# Designing a minibinder for a Halobacterium cupin

The target is a cupin domain-containing protein from Halobacterium.

Target sequence: MTASETASHVVRRASDVEYETVDAADGMRKGVLLDDSDGAPNFAMRRFVLESGASVPEHTNEVEHEQYVLAGEYTVGIEGETYEVSAGDSLLVPAGAVHWYENDGDEEGAFICVVPNGDDSIELVE

Starting minibinder: NAAEYFARYSPRQQEAILRHRQRRALRRLLRRVPKGSGEAQELRRILKIKTAESRQAQRERRANQ

The two are predicted to dock like this:
Amino acid sequence: MTASETASHVVRRASDVEYETVDAADGMRKGVLLDDSDGAPNFAMRRFVLESGASVPEHTNEVEHEQYVLAGEYTVGIEGETYEVSAGDSLLVPAGAVHWYENDGDEEGAFICVVPNGDDSIELVE
Amino acid sequence: NAAEYFARYSPRQQEAILRHRQRRALRRLLRRVPKGSGEAQELRRILKIKTAESRQAQRERRANQ
């Protein structure tokens, strides 16, 4: 594979995205679409899948998350409030906000999540 | 700590969090039992009931705001 001499553009095909199970969650998979390893210095773009019956425990992150719902209907808890979201909805989860996800439906959910590069580790709230 | 986070929420918000935790615990149990077993069927039945209860409680919260 030839190393790039300058910053180069990237087109990543959907079939080339590798998905991994999110260990802190049940039924959530994560695919990194573009991040700093592709030459994107400011933001990482991820696609998350919430299988039918998925649940993600209360947690926080040190960075804000901007999300766009691609598919399905599911529930998001943010700072003690709950919201049902569906395709086309947008969310902002501020840094430090306690949040969780649930997909109670029979259909798979999915969303794009954009975060600043940096510490995006999940911190469980028990 | 987790107790301090939880305490800052209203009783209605606390209920929503607790309902989420209960359903998550049930889903984790469901993953541990044999697929197709009677226990799995019973857990799925309970989960449907708990999901319906959670959605009803959420609708009532919004109607009262």
């Amino acid at each position: 594979m030839t190393a790039s001499e300058t910053a180069s553009h990237v087109v990543r095909r959907a079939s080339d995205v590798e998905y991994e199970t999110v260990d802190a969650a049940d039924g959530m998979r994560k695919g990194v679409l573009l991040d700093d390893s592709d030459g994107a210095p400011n933001f990482a773009m991820r696609r998350f899948v919430l299988e039918s019956g998925a649940s993600v425990p209360e947690h926080t992150n040190e960075v804000e998350h901007e999300q766009y719902v691609l598919a399905g209907e599911y529930t998001v808890g943010i700072e003690g409030e709950t919201y049902e979201v569906s395709a086309g909805d947008s969310l902002l989860v501020p840094a430090g906000a306690v949040h969780w996800y649930e997909n109670d439906g029979d259909e798979e959910g999915a969303f794009i999540c954009v975060v600043p590069n940096g510490d995006d580790s999940i911190e469980l709230v028990e | 700590n987790a107790a301090e986070y939880f305490a800052r929420y209203s009783p209605r918000q606390q209920e929503a969090i607790l309902r989420h935790r209960q359903r998550r615990a049930l889903r984790r149990l469901l993953r541990r039992v044999p697929k197709g077993s009677g226990e799995a069927q019973e857990l799925r039945r309970i989960l449907k009931i708990k999901t319906a209860e959670s959605r009803q409680a959420q609708r009532e919260r919004r109607a009262n705001q």

All structures and binding outcomes here are computer predictions, with nothing measured at the bench.

## Contacts with the target's T82, E84 and E102

The first trial combines R55V and R62Y in the binder's third helix, and predicted affinity falls. R55 forms a salt bridge with the target's E84, and R62 hydrogen-bonds to the backbone of the target's T82. Both substitutions remove positive charge near an acidic surface, but the variant's placement is too uncertain to assign blame.

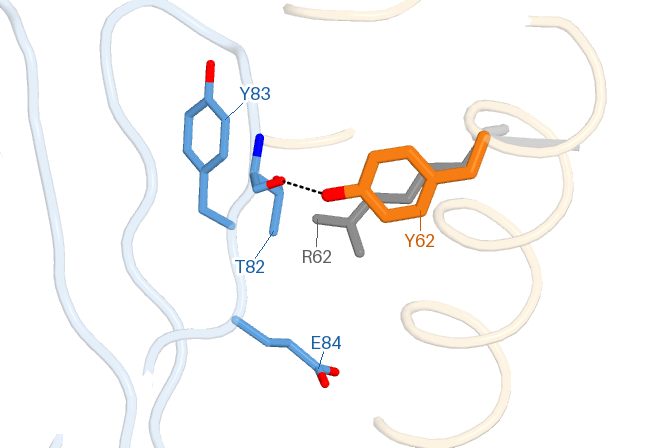
R62Y beside the target's T82, Y83 and E84, with the old side chain gray, the new one orange and target residues blue. The close-ups each come from a single predicted structure, whose polar contacts are dashed; a bond that most other predictions lack is treated as absent in the text.

R23H with Q58Y also ranks worse. The binder's R23 pairs with the target's E102, while Q58 rests against the target's T82. Histidine is shorter than arginine and mostly neutral, so a lost salt bridge is plausible, though no dependable model of the complex confirms it.

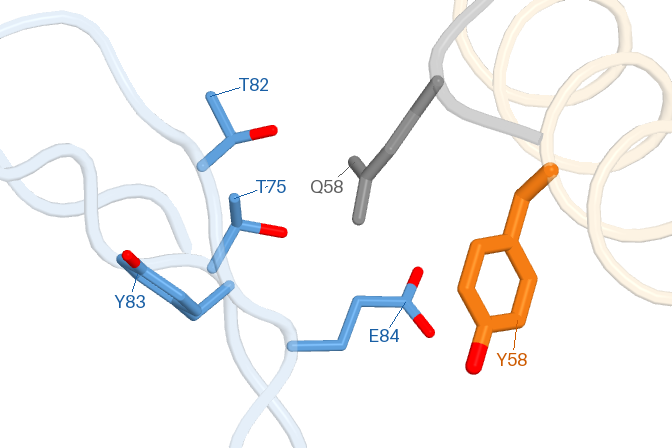
Q58Y laid onto the earlier pose, near the target's T82, Y83 and E84.

Y5R and H20Q together are predicted to bind worse. The binder's Y5 lies against the target's V98 and V125. H20 packs against the target's W100 and E102, and hydrogen-bonds to E102 and the V56 backbone. Two rings give way to flexible chains, whose positions remain unresolved.

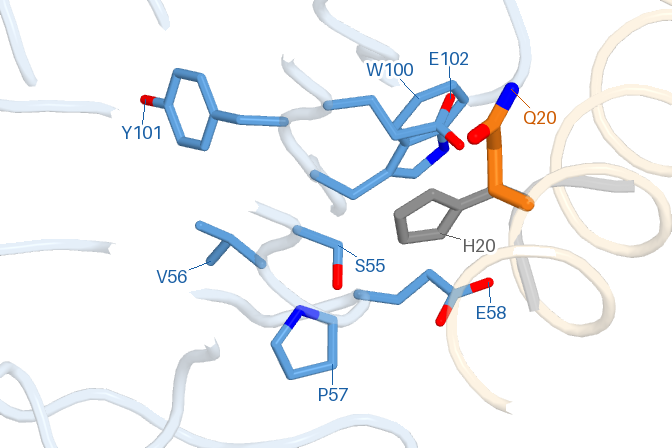
H20Q laid onto the earlier pose, near the target's V56, W100 and E102.

On its own, R62Y ranks about level with the starting sequence, which remains the working design. Although the pose is uncertain, the arginine's bond to the target's T82 seems dispensable. That points to R55V, and its lost charge, as the likelier problem in the first trial.

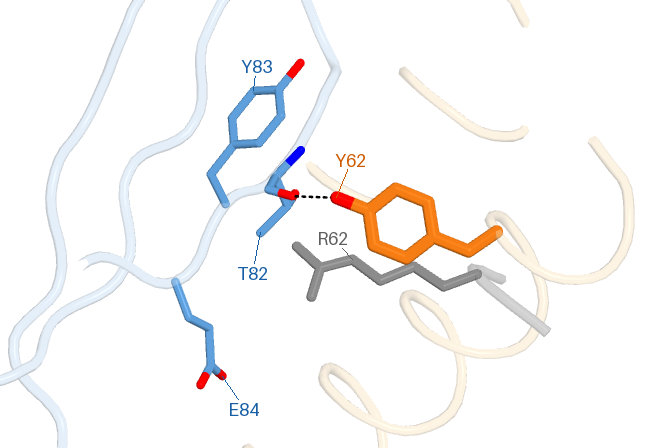
R62Y alone, beside the target's T82, Y83 and E84.

## The surface around the target's W100

H20Q alone lowers predicted affinity and leaves the binder without a reliable placement. Glutamine can still make hydrogen bonds, but it may be a poor replacement for histidine's compact, flat ring against the target's W100.

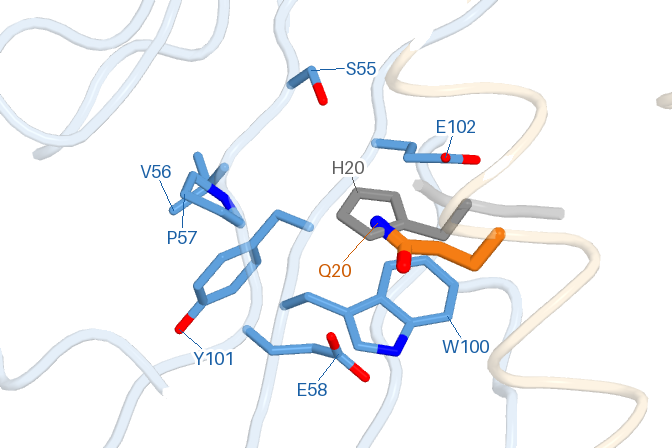
H20Q alone, with the target's V56, W100 and E102.

With E15A and H20Y, predicted affinity rises, and this becomes the working design. Y20 keeps the packing against the target's W100 and E102 and the bond to the V56 backbone, while giving up the hydrogen bond to E102. Elsewhere, the binder's Y5 gains a hydrogen bond to the target's E58, R12 a salt bridge to E81, and I17 contact with G80. Position 15 makes no lasting contact in either form, so tyrosine is the tempting explanation, but the substitutions are not separated.

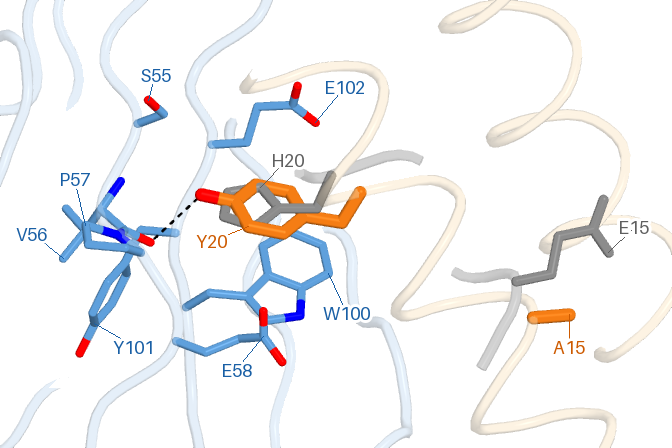
H20Y and E15A, shown with the target's V56, W100 and E102.

R21H plus R27F ranks far worse. The binder's R21 forms a salt bridge with the target's E58, and R27 forms one with E102 while lying against D104. Neither replacement is a good partner for a carboxylate, which may explain why no convincing pose emerges.

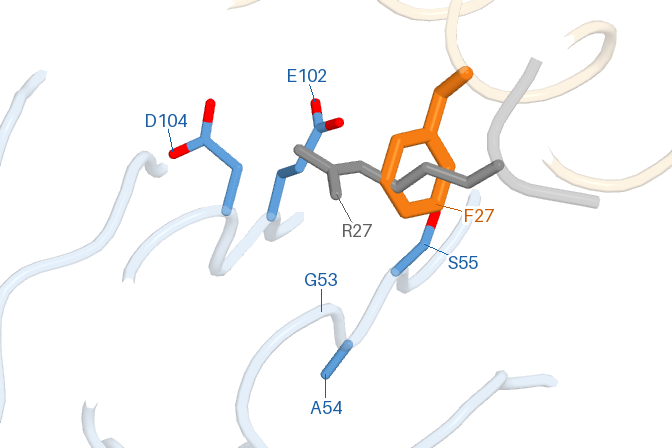
R27F near the target's G53, E102 and D104.

Pairing Y5R with Y20M sends predicted affinity sharply down. The binder loses both the tyrosine against the target's V98 and V125 and the one against W100. Methionine has neither a ring nor a hydroxyl to hydrogen-bond with the target's V56 backbone, but the new contacts cannot be trusted and either change could be responsible.

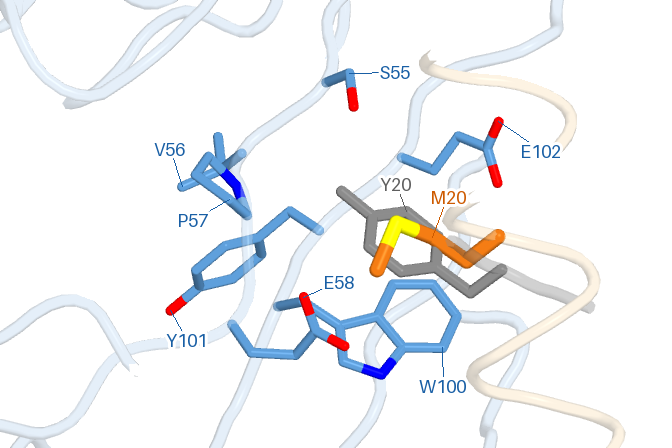
Y20M near the target's V56, W100 and E102.

## The edges near the target's E81, V98 and D104

R12Y is predicted to bind better and joins the working design. The binder's R12 has a salt bridge to the target's E81, whereas tyrosine only grazes G80 and E81. The contacts do not explain the gain, but they suggest that this salt bridge is expendable.

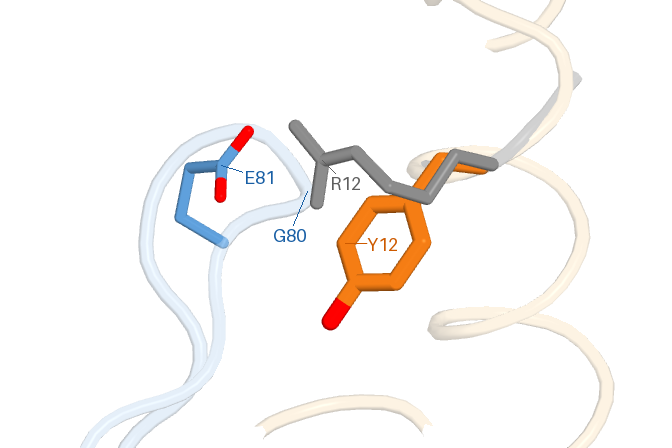
R12Y beside the target's G80 and E81.

Y5R by itself ranks far better and is carried forward. Arginine keeps contact with the target's V98 but gives up tyrosine's contact with V125 and hydrogen bond to E58. The binder's R8 also loses its salt bridge to the target's E79, and Q58 its bond to the T82 backbone.

These losses cannot account for the improvement, though added positive charge may suit so acidic a target. The result suggests that position 20 was the trouble in the earlier pairs containing Y5R, bearing in mind that the surrounding sequence has since changed.

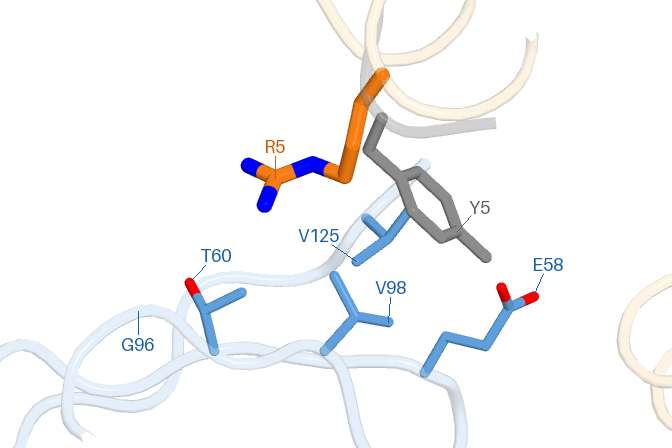
Y5R with the target's E58, V98 and V125.

L29E with T51I raises predicted affinity again, and both enter the working design. Binder position 29 has no persistent target contact before or after. Threonine 51 only brushes the target's D104, while the larger isoleucine packs against it, and the binder's R24 gains a bond to the target's S55 backbone. A closer fit may help, although neither substitution is tested alone.

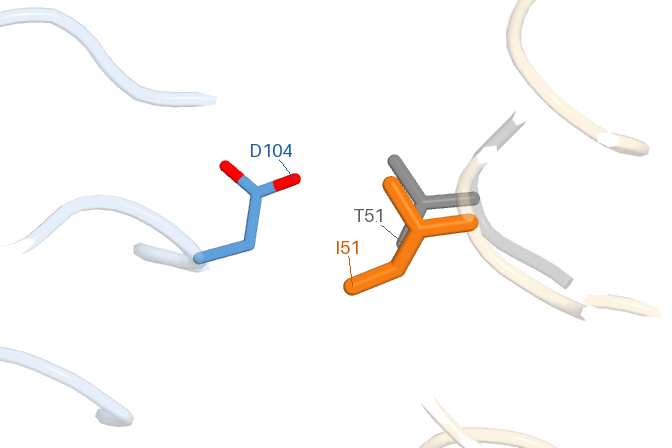
T51I beside the target's D104.

## The central helix, from the target's D26 to E102

R24E and R61K together are predicted to bind far worse, with no settled pose. The binder's R24 forms a salt bridge with the target's D26, hydrogen-bonds to S55 and packs against S55 and P57. R61 pairs with the target's E81. Lysine preserves that charge, whereas glutamate would put a negative charge near D26, making R24E the stronger suspect.

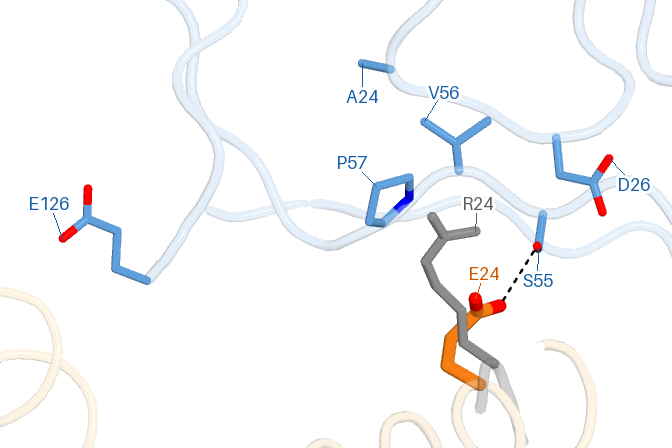
R24E near the target's D26, S55 and P57.

Predicted affinity also drops steeply with R23F and R24N, and the binder docks differently. The salt bridges to the target's E102 and D26 disappear. F23 now lies against D26, while N24 touches the target's T21 and bonds to the backbone of A25 and G27. The original arginines probably help hold the helix in position.

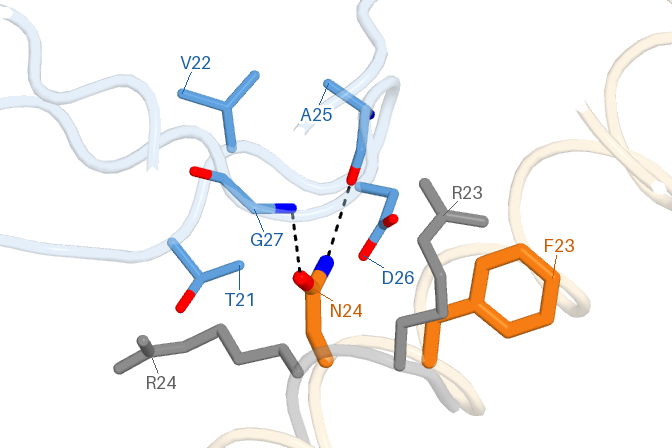
R24N and R23F near the target's T21, A25, D26 and G27, with the old binder laid onto the new pose.

R5Y and Y20H restore starting residues, and the design ranks far worse. Y5 regains the target's V125. H20 still packs against the target's W100 and E102, but lacks tyrosine's bonds to the backbone of V56 and, by this stage, Y101. Among other shifts, the binder's R24 loses its hydrogen bonds to the target's S55, and R27 its contact with D104. The drop agrees with the earlier gain from Y5R, so histidine's share is unclear.

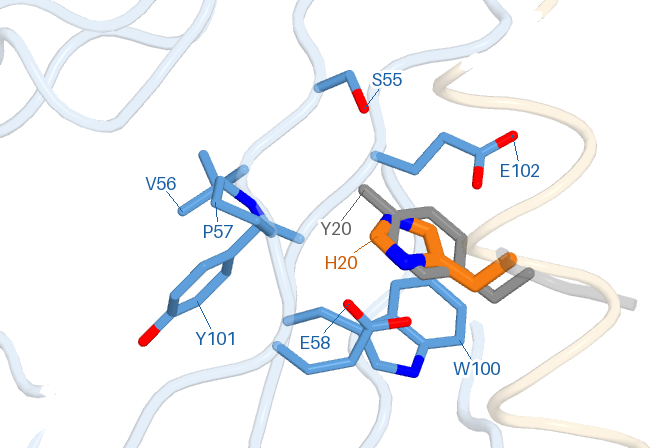
Y20H with the target's V56, W100, Y101 and E102.

The combination of A16K and R27K is predicted to bind far worse and cannot be placed with confidence. The binder's A16 sits in light contact with the target's G80 and T82, where lysine might be crowded. At position 27, lysine keeps the charge but lacks the broad, flat tip that arginine offers the target's E102 and D104. Either could matter.

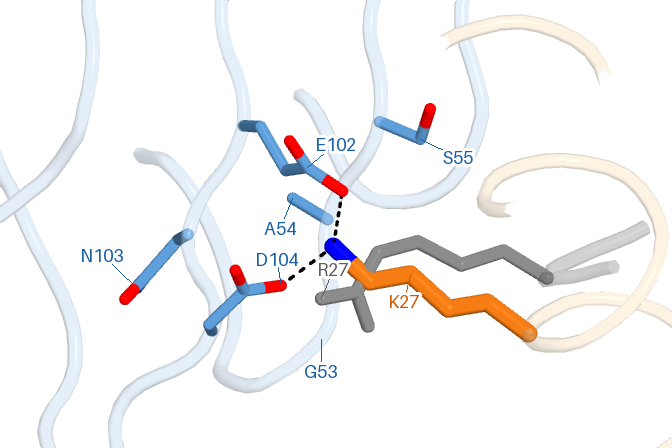
R27K near the target's G53, E102 and D104.

Y20W, made alone, brings a large fall in predicted affinity. Tryptophan is aromatic too, but it is bulkier and lacks the hydroxyl that tyrosine can offer the backbone of the target's V56 and Y101. With no reliable pose, the reason is an inference: this site seems to want a single ring with a well-placed polar group.

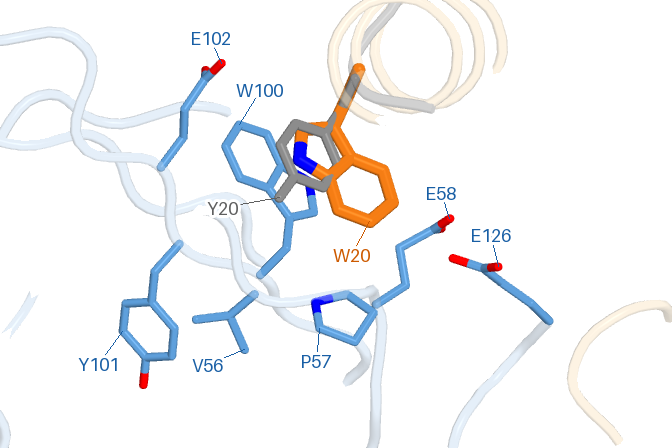
Y20W laid onto the earlier pose, near the target's V56, W100, Y101 and E102.

I17E ranks worse. Isoleucine packs against the target's G80, while glutamate sits near the like-charged target residue E58. The binder's Y20 trades its backbone bonds to the target's V56 and Y101 for one to E58. The binder's R5 gains a salt bridge to the target's E79, as Y9 swaps its bond there for contact with G80. Repulsion may be nudging the helix out of its preferred position.

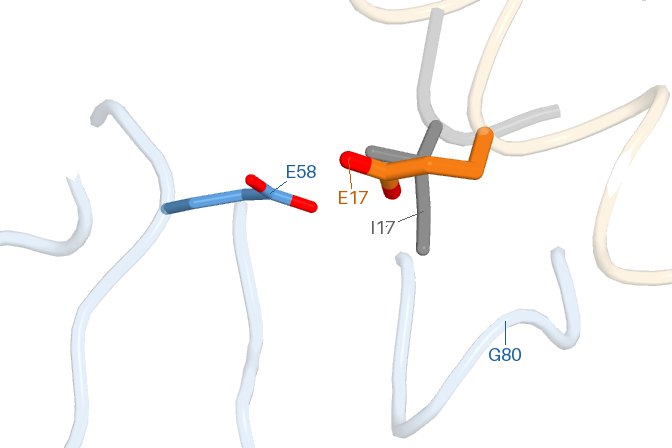
I17E beside the target's E58 and G80.

## The whole interface

The best design carries Y5R, R12Y, E15A, H20Y, L29E and T51I. It is predicted to bind far better than the starting sequence, and its modelled interface is confident.

Final minibinder: NAAERFARYSPYQQAAILRYRQRRALRRELRRVPKGSGEAQELRRILKIKIAESRQAQRERRANQ

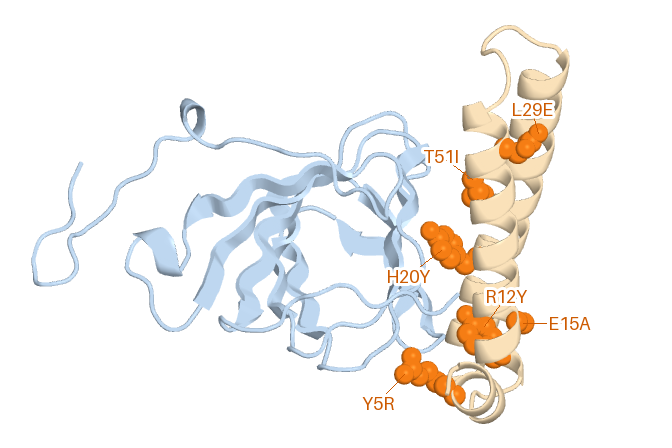
The final complex, with the target pale blue, the binder pale orange and side chains that differ from the start as orange spheres.

The predictions favor a positively charged central helix built around tyrosine at binder position 20. That ring packs against the target's W100 and E102 and hydrogen-bonds to the V56 and Y101 backbone. Designs with glutamine, methionine or tryptophan there rank worse.

Around it, the binder's arginines meet the target's acids: R21 pairs with E58, R23 and R27 with E102, R24 and R28 with D26, R55 with E84 and D104, and R61 with E81. These look worth keeping, though the evidence comes from paired substitutions and R28 is untested. At the edges, the predictions favor arginine at binder position 5 and tyrosine at 12, with isoleucine at 17 and possibly 51.

They argue against acidic side chains facing the target's E58 or D26, against stripping arginines from the central helix, and against changing the shape of the ring at position 20.